A phenylalanine on a β-strand, between an arginine and a glutamate in sequence, was the most distinctive residue of the site on sporulation protein YqfC from Laceyella. The binder was an antibody Fv. All structures and outcomes described here came from computation, and no affinity was measured.

Target sequence: MRKWASDFFDLPADVTQELPRVEMLGSSQCLVENIRDVERFEPQQLTLKLTQGRLSIRGQSLNIKTITPGMILIEGQIHSLSYEE

Starting Fv: VH: DVQLQESGPSLVKPSQTLSLTCSVTGDLGSVDRVSWIRKFPGNRLEYMGYVSRSGETYYNPSLKSRISITRDTSKNQYYLDLNSVTTEDTATYYCANDGLDYWGQGTLVTVSA VL: DIVLTQSPATLSVTPGNSVSLSCRASQSIGNHLHWYQQKSHESPRLLIKAASIRSSGIPSRFSGSGSGTDFTLSINSVETEDFGMYFCQQANNLPRTFGGGTKLEIK

Co-folded model of the target and the binder:
């Protein structure tokens, strides 16, 4: 499926592999791949630095459950996600 | 990369207002909140408050109504005003970005008669 | 306000040995704890964010662990450039608060 998307849009594989990928398990867990850094980490907001721009995750009782190179699993009450400059 | 630099007087008399400026350069789009932090003699750090890009503020209750943090978006400058200072306000004052990962070099302000 | 208690206040070490610095919070702060180094005449430098995430450019000999109320900064094979003050800082509640610091000095 993910490989299909890059083939469909005629994009190089390395470009699609650098894009952030967000996977939600309901509103309680959020897995984000291909992040560069964690810039803000507070119970009401995480801000993740991306290759281009930022991903802001807002909610309550937000915590980092797991972090590995380029990947972060966030848990808590997730209310919104937004792309920011 | 973001660069922050504090400026202002190094000596302030008791009962006067301490006024400092934080100038921000570099990747300005990445700066939302600018915070003020001070370090007292004896290595105690105190978070004073912030102002955000949208103008929202937070002030440490320990400073009550003595503190005001403002900004001028056209100049990319952020201002700290601390009213009615005493010798207990003698400290090194820092400004820092949102995550407190970029700090200015600090400026020592002495409050003395 | 959340009180962060750092221990020991001073830690003397011979370069090449390993050390651990403690930070305890007066209430649970999840993983919302950050570690800073401050050398003489310098501003604080962020070492570890979110209890265990090394900041960009920080050598791998620095690591952080813990959650809730008990947190540890570990420095494996201390180098001469590591001497200075170390502070923990919490961002779980406003105001953000700092620990009293641990001075790391040469033995």
């Amino acid at each position: 499926m993910r490989k299909w998307a890059s083939d469909f849009f005629d994009l190089p594989a390395d470009v699609t592999q650098e894009l952030p990928r967000v996977e939600m398990l309901g509103s309680s867990q959020c897995l984000v791949e291909n992040i560069r850094d964690v810039e803000r980490f507070e119970p009401q907001q995480l801000t993740l630095k991306l290759t281009q721009g930022r991903l802001s995750i807002r909610g309550q009782s937000l915590n980092i459950k797991t972090i590995t190179p380029g990947m972060i699993l966030i848990e808590g009450q997730i209310h919104s996600l937004s792309y920011e400059e | 990369d973001v660069q922050l630099q504090e400026s202002g007087p190094s000596l302030v008399k008791p009962s006067q207002t301490l006024s400092l400026t934080c100038s921000v350069t570099g990747d300005l789009g990445s700066v939302d909140r600018v915070s003020w932090i001070r370090k007292f003699p004896g290595n105690r750090l105190e978070y004073m408050g912030y102002v955000s890009r949208s103008g929202e503020t937070y002030y440490n209750p320990s400073l009550k109504s003595r503190i005001s943090i403002t900004r001028d978006t056209s100049k990319n400058q952020y201002y700290l005003d601390l009213n009615s200072v005493t010798t207990e306000d003698t400290a090194t004052y820092y400004c820092a970005n949102d995550g407190l990962d970029y700090w200015g070099q600090g400026t020592l302000v002495t409050v003395s008669a | 306000d959340i009180v962060l208690t750092q221990s020991p206040a001073t830690l003397s070490v011979t370069p090449g040995n390993s050390v651990s610095l403690s930070c305890r919070a007066s209430q649970s702060i999840g993983n919302h704890l950050h570690w800073y180094q401050q050398k003489s005449h310098e501003s604080p430098r962020l070492l570890i964010k979110a209890a265990s995430i090394r900041s960009s450019g920080i050598p791998s000999r620095f690591s952080g662990s813990g959650s809730g109320t008990d947190f540890t900064l570990s420095i494996n094979s201390v180098e001469t450039e590591d001497f200075g003050m170390y502070f923990c800082q919490q961002a779980n509640n406003l105001p953000r608060t700092f620990g009293g610091g641990t001075k790391l000095e040469i033995k």

Heavy- and light-chain residues carry the prefixes H: and L:, and residues without a prefix belong to the target. Numbering runs sequentially along each chain and follows no antibody scheme.

In the starting model, H:Asp32 and H:Asp98 formed salt bridges with Arg40, while H:Arg33 and L:Arg96 paired with Glu42. L:Asn31, L:His32 and L:Ala50 lay against Phe41, L:Lys49 paired with Asp37, and L:Ile53 rested on Ile67. Each mutant was built on and compared with the working design, the best sequence up to that point.

H:D98T/L:I53G was predicted to impair binding. Threonine removed the CDR-H3 charge that had paired with Arg40, and glycine removed the CDR-L2 side chain that had covered Ile67. The mutant could not be placed on the target with confidence, and either loss may have been responsible.

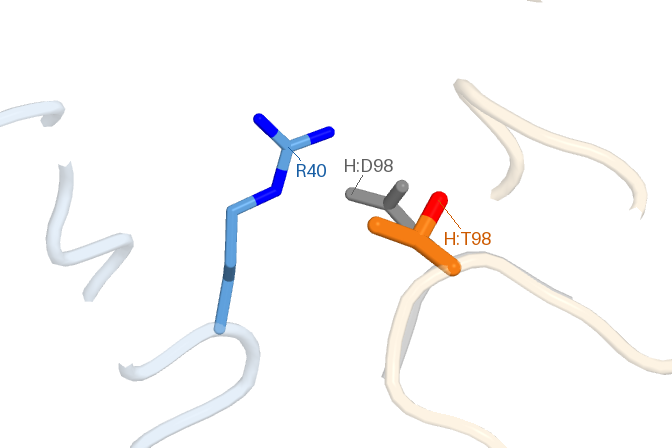
H:D98T is laid onto the earlier pose near Arg40, with the old side chain gray, the new one orange and the target's residues blue. Throughout, dashed lines are the polar contacts of just the one model drawn; some don't hold up in repeat predictions, and the text doesn't count them.

L:H32F/L:A91T was predicted to bind more tightly and became the working design. In CDR-L1, L:Phe32 gave up the histidine's hydrogen bonds to the Phe41 and Leu62 backbone, but kept its packing against Phe41, Glu42 and Pro43 and extended it to Leu62 and Asn63. In CDR-L3, where alanine had only grazed the target, L:Thr91 now bonded to the Phe41 backbone. L:His34 and L:Lys49 also closed on Phe41, while L:Asn31 and L:Asn92 lost their packing. The pair may have divided the histidine's work, one supplying nonpolar surface and the other a hydrogen bond.

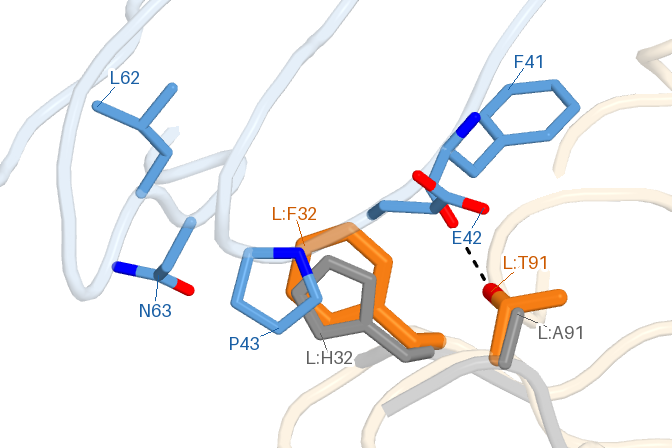
L:H32F/L:A91T is shown with Phe41, Glu42, Pro43, Leu62 and Asn63.

With H:S30V/H:D32E/L:N31R, the modelled interaction became much weaker. H:Ser30 had only brushed Arg54, but H:Asp32 had paired with Arg40 and L:Asn31 had bonded to the Ile64 backbone. No reliable pose emerged. Glutamate preserved the charge at greater length, and arginine replaced a short amide with a long cation, so poor fit was plausible but could not be traced to one mutation.

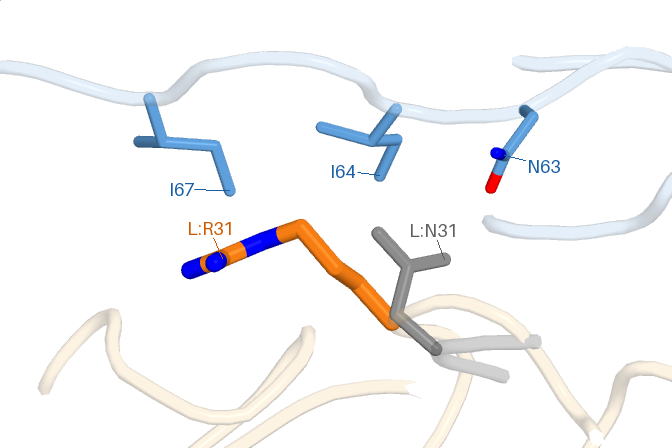
L:N31R is shown with Asn63, Ile64 and Ile67.

The single mutation H:R33W was predicted to be severely damaging. This CDR-H1 arginine had lain against Arg40, despite their like charges, and formed a salt bridge with Glu42. Tryptophan yielded no dependable model of the complex. Any relief from repulsion was apparently outweighed by the lost salt bridge or the bulk of the indole.

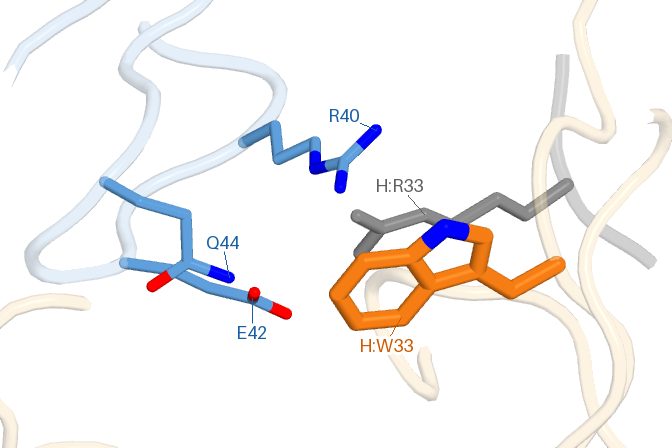
H:R33W is shown beside Arg40, Glu42 and Gln44.

H:G29R/L:T91A/L:R96W was computed to be unfavorable. H:Arg29 gained packing and a salt bridge at Glu85, which glycine had scarcely reached. However, L:Ala91 lost the hydrogen bond to the Phe41 backbone, and L:Trp96 lay against Glu42 without the arginine's complementary charge. A new ion pair at the target's terminus seemingly did not repay polar losses at the center of the site.

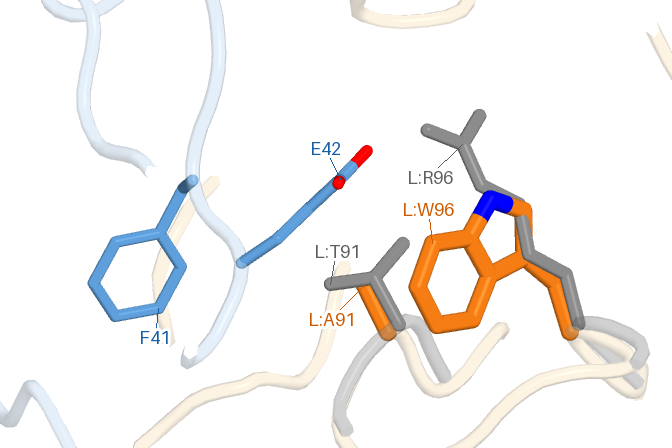
L:T91A/L:R96W is shown with Phe41 and Glu42.

H:G99N/L:A50L/L:T91N was predicted to improve binding greatly, and all three mutations were carried forward. Where glycine had made little contact, H:Asn99 in CDR-H3 bonded to the Glu39 backbone and packed against Phe41. L:Leu50 reached Val38 and Ile64 as well as Phe41, and L:Asn91 preserved the bond to the Phe41 backbone. The salt bridges from H:Asp27 to Arg54 and from H:Asp32 to Arg40 disappeared. Fuller enclosure of Phe41 and its hydrophobic neighbors probably outweighed those losses, although the individual contributions were not separated.

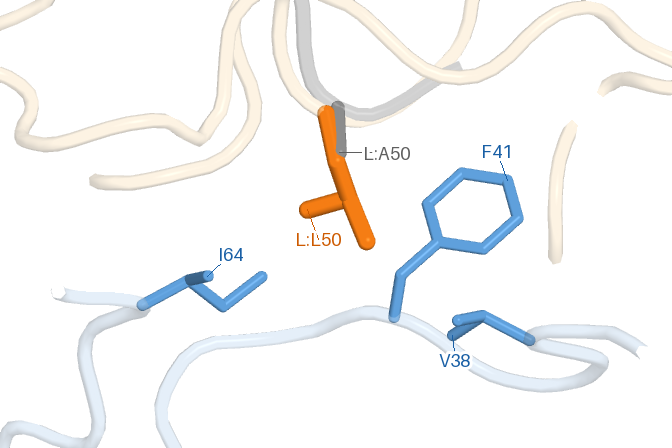
L:A50L is shown with Val38, Phe41 and Ile64.

The L:L50A/L:I53Y mutant was predicted to bind far more weakly. Alanine made only glancing contacts where leucine had packed against Val38, Phe41 and Ile64, whereas L:Tyr53 maintained the contact with Ile67. H:Asp32 regained Arg40, and H:Asn99 added a bond to the Val38 backbone. Uncovering the hydrophobic patch was the likelier cause, though a cost from tyrosine could not be excluded.

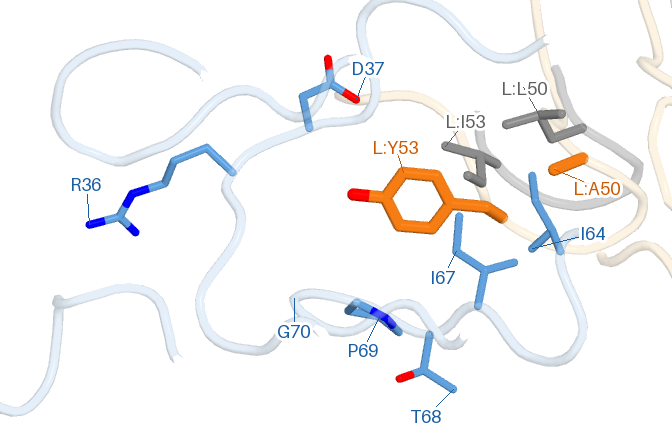
L:L50A/L:I53Y is shown with nearby target residues including Asp37, Ile64 and Ile67.

H:N99G/L:N92Y was computed to be strongly unfavorable. The return to glycine removed both the bond to the Glu39 backbone and the packing against Phe41. L:Tyr92 settled on Pro43, which asparagine had only skimmed, and polar contacts from H:Asp32 to Arg40 and from L:Asn31 to Ile64 reappeared. That these gains did not compensate suggested an important role for H:Asn99, unless the tyrosine carried a penalty of its own.

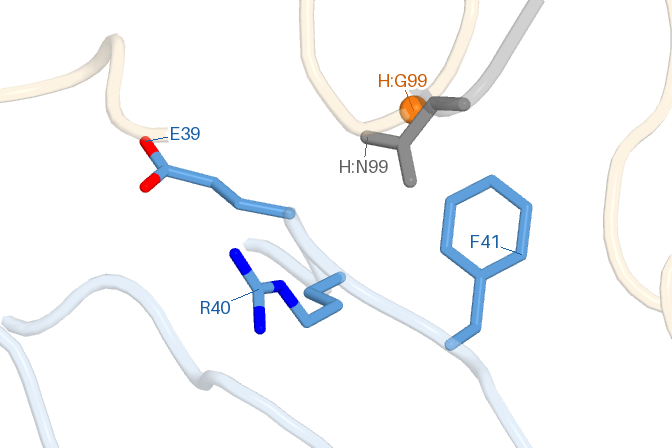
H:N99G is shown with Glu39, Arg40 and Phe41.

For L:F32N/L:L50M/L:N92S, the modelled interaction weakened sharply, and no credible pose was found. L:Phe32 had spanned Phe41, Glu42, Pro43, Leu46 and Leu62, a surface that a small polar asparagine was unlikely to cover. Methionine kept L:50 hydrophobic but changed its shape, and serine replaced a residue with little contact. Loss of the aromatic ring was a reasonable but unisolated explanation.

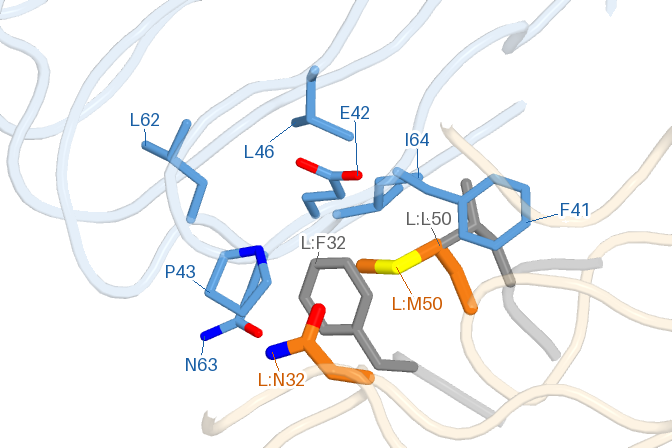
L:F32N/L:L50M is shown with target residues including Phe41, Pro43, Leu46, Leu62 and Ile64.

L:F32Y/L:N91A was predicted to impair binding severely. Tyrosine retained most of the phenylalanine's packing and added hydrogen bonds to the Glu42 and Leu62 backbone. L:Ala91, however, could not bond to the Phe41 backbone and hardly met the target. This agreed with the earlier mutant carrying L:T91A in pointing to a need for a polar side chain there, although accommodating the tyrosine hydroxyl may also have been costly.

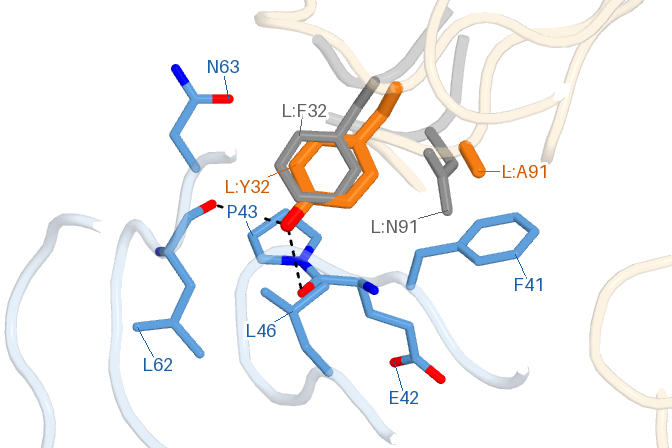
L:F32Y/L:N91A is shown with Phe41, Glu42, Pro43, Leu46, Leu62 and Asn63.

The CDR-L3 pair L:N91L/L:N92Y was predicted to be highly damaging. Leucine resembles asparagine in size, but its side chain could not supply the hydrogen bond to the Phe41 backbone. Tyrosine added bulk at a position that had lain loosely beside Pro43. With no trustworthy pose to inspect, the missing bond remained an inferred cause, particularly as L:Tyr92 had appeared in another unfavorable prediction.

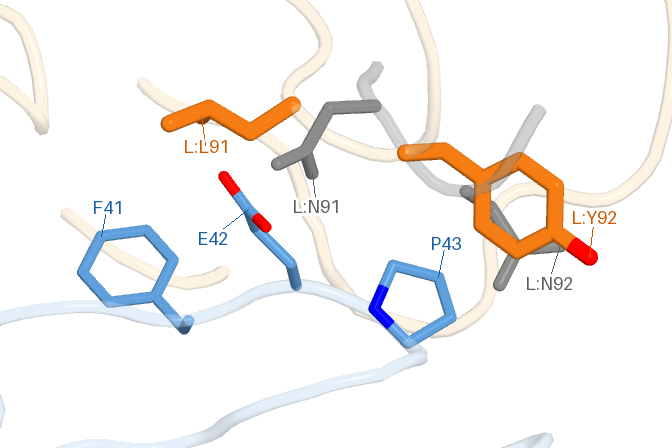
L:N91L/L:N92Y is shown beside Phe41, Glu42 and Pro43.

H:R33Y/H:D98N was predicted to bind more weakly. Both positions lost their charge, and their salt bridges with Glu42 and Arg40, respectively, gave way to marginal contacts. H:Asp32 resumed pairing with Arg40, which may have cushioned the change. The charged residues flanking Phe41 appeared to prefer oppositely charged partners to neutral polar ones.

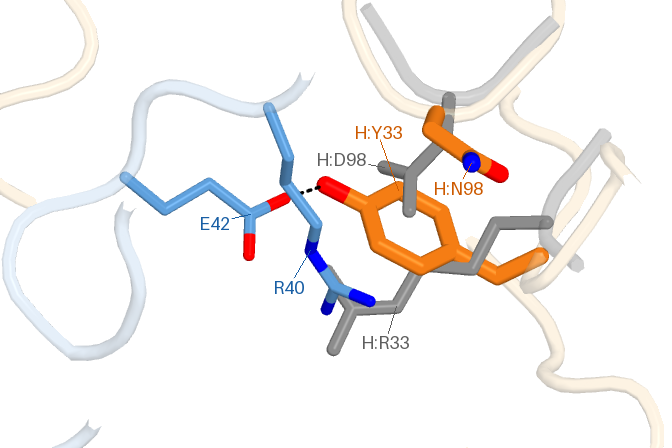
H:R33Y/H:D98N is shown with Arg40 and Glu42.

L:N92R was predicted to be tolerated, with essentially no change, and was not retained. Asparagine had grazed Pro43, and the longer arginine merely brushed Pro43, Ser61 and Leu62 without forming a salt bridge. L:Phe32 lost its contact with Leu46. Neither that contact nor the amide of L:Asn92 therefore seemed to contribute much.

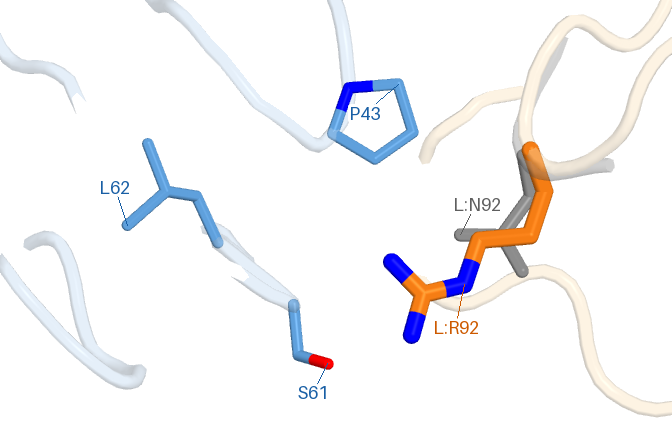
L:N92R is shown with Pro43, Ser61 and Leu62.

L:F32G/L:L50Y made the modelled interaction far weaker, and the complex could not be confidently positioned. Glycine deleted the ring that had covered Phe41 through Pro43 and made the loop potentially more flexible. Tyrosine put a larger, more polar group where leucine had fitted against Val38, Phe41 and Ile64. A cavity at one position, crowding at the other, or both could have accounted for the result.

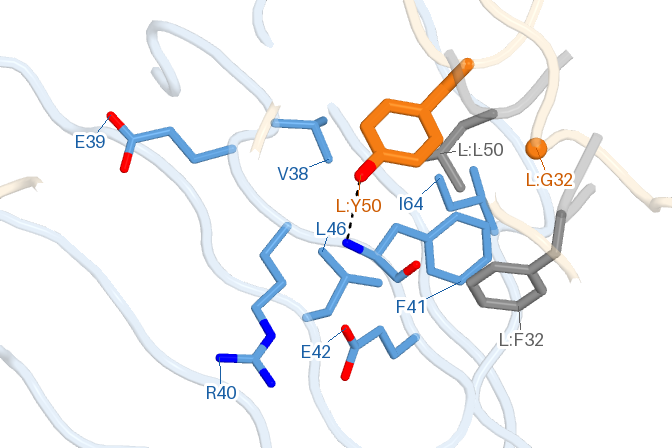
L:F32G/L:L50Y is shown with target residues including Val38, Phe41, Glu42, Leu46 and Ile64.

H:R33Y/L:H34W was computed to be very unfavorable. H:Arg33 had paired with Glu42 and L:His34 had lain against Phe41, but the mutant adopted a different pose, with H:Tyr33 on Thr66 and L:Trp34 on Ile67. Because H:R33Y had previously appeared without such a shift, the tryptophan may have been too large for the space beside Phe41.

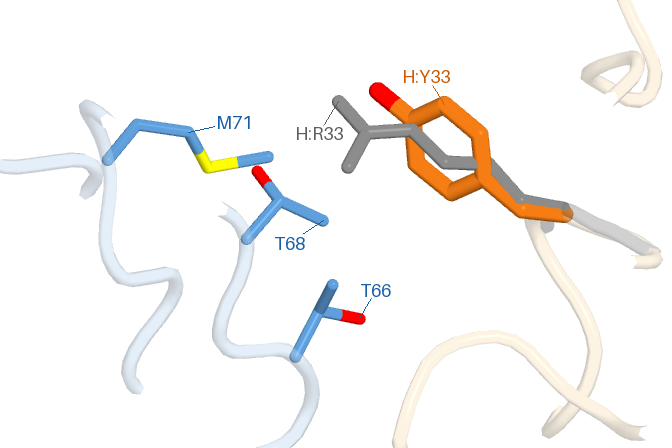
H:R33Y is shown with Thr66, Thr68 and Met71, with the old binder laid onto the new pose.

L:G30N was predicted to be advantageous and entered the working design. Glycine had scarcely reached Asn63, whereas asparagine packed against it. The neighboring L:Asn31 recovered its hydrogen bond to the Ile64 backbone, while L:Phe32 lost contact with Leu46. This mutation alone accounted for the predicted gain, probably by seating CDR-L1 more closely along the strand from Leu62 to Ile64.

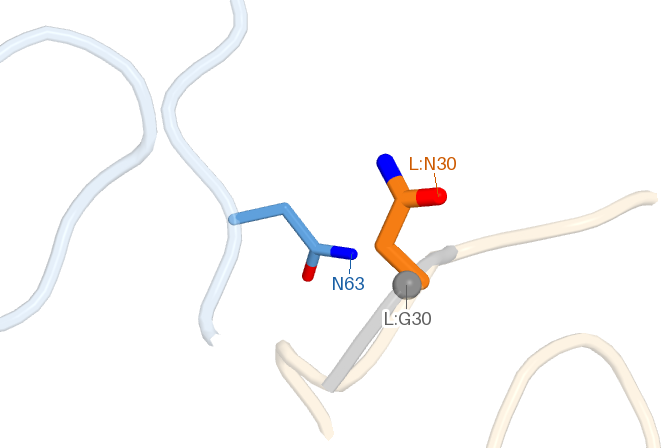
L:G30N is shown beside Asn63.

H:D101S was predicted to impair binding. Neither aspartate nor serine at this CDR-H3 position made a persistent contact with the target, so the contacts did not explain the result. An indirect effect on loop shape or overall charge was possible.

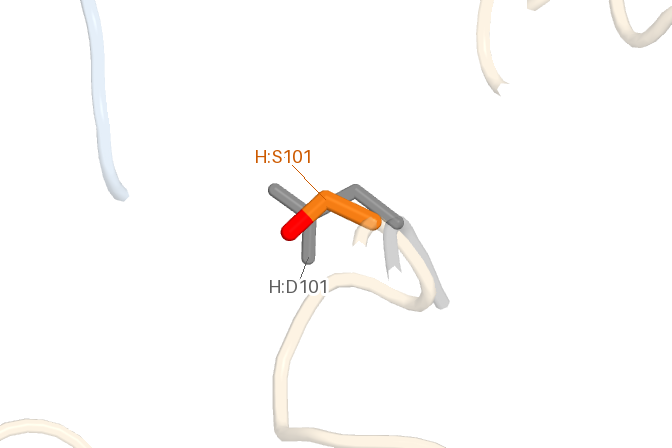
H:D101S is shown with no target residue close enough to be drawn.

The best design overall combined H:G99N with L:G30N/L:H32F/L:A50L/L:A91N. It was predicted to bind much more tightly than the starting Fv, and its interface was modelled with moderate confidence.

Final Fv: VH: DVQLQESGPSLVKPSQTLSLTCSVTGDLGSVDRVSWIRKFPGNRLEYMGYVSRSGETYYNPSLKSRISITRDTSKNQYYLDLNSVTTEDTATYYCANDNLDYWGQGTLVTVSA VL: DIVLTQSPATLSVTPGNSVSLSCRASQSINNFLHWYQQKSHESPRLLIKLASIRSSGIPSRFSGSGSGTDFTLSINSVETEDFGMYFCQQNNNLPRTFGGGTKLEIK

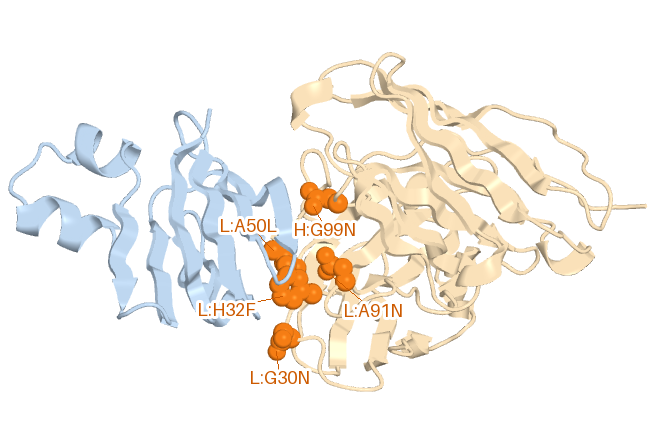
The final complex is shown with the target pale blue, the binder pale orange and the side chains that differ from the start as orange spheres.

Taken together, the predictions favored a binder that enclosed Phe41 and hydrogen-bonded to the nearby backbone. The preferred packing came from phenylalanine at L:32, leucine at L:50 over Val38 and Ile64, histidine at L:34, and isoleucine at L:53 on Ile67. Small polar side chains suited the backbone, with asparagine or threonine at L:91 for Phe41, asparagine at H:99 for Glu39, and asparagine at L:31 for Ile64. Asparagine at L:30 added packing against Asn63. Around this core, the models retained complementary charges: H:Arg33 for Glu42, H:Asp98 for Arg40 and L:Lys49 for Asp37. Many of these preferences were inferred from combined mutations, and L:Lys49 was never varied.

The predictions argued against shrinking L:32 or L:50, placing nonpolar residues at L:91, introducing large aromatics at H:33 or L:34, and replacing H:Asp101 with serine. They favored keeping the packing and backbone hydrogen bonds around Phe41 over trading them for additional salt bridges.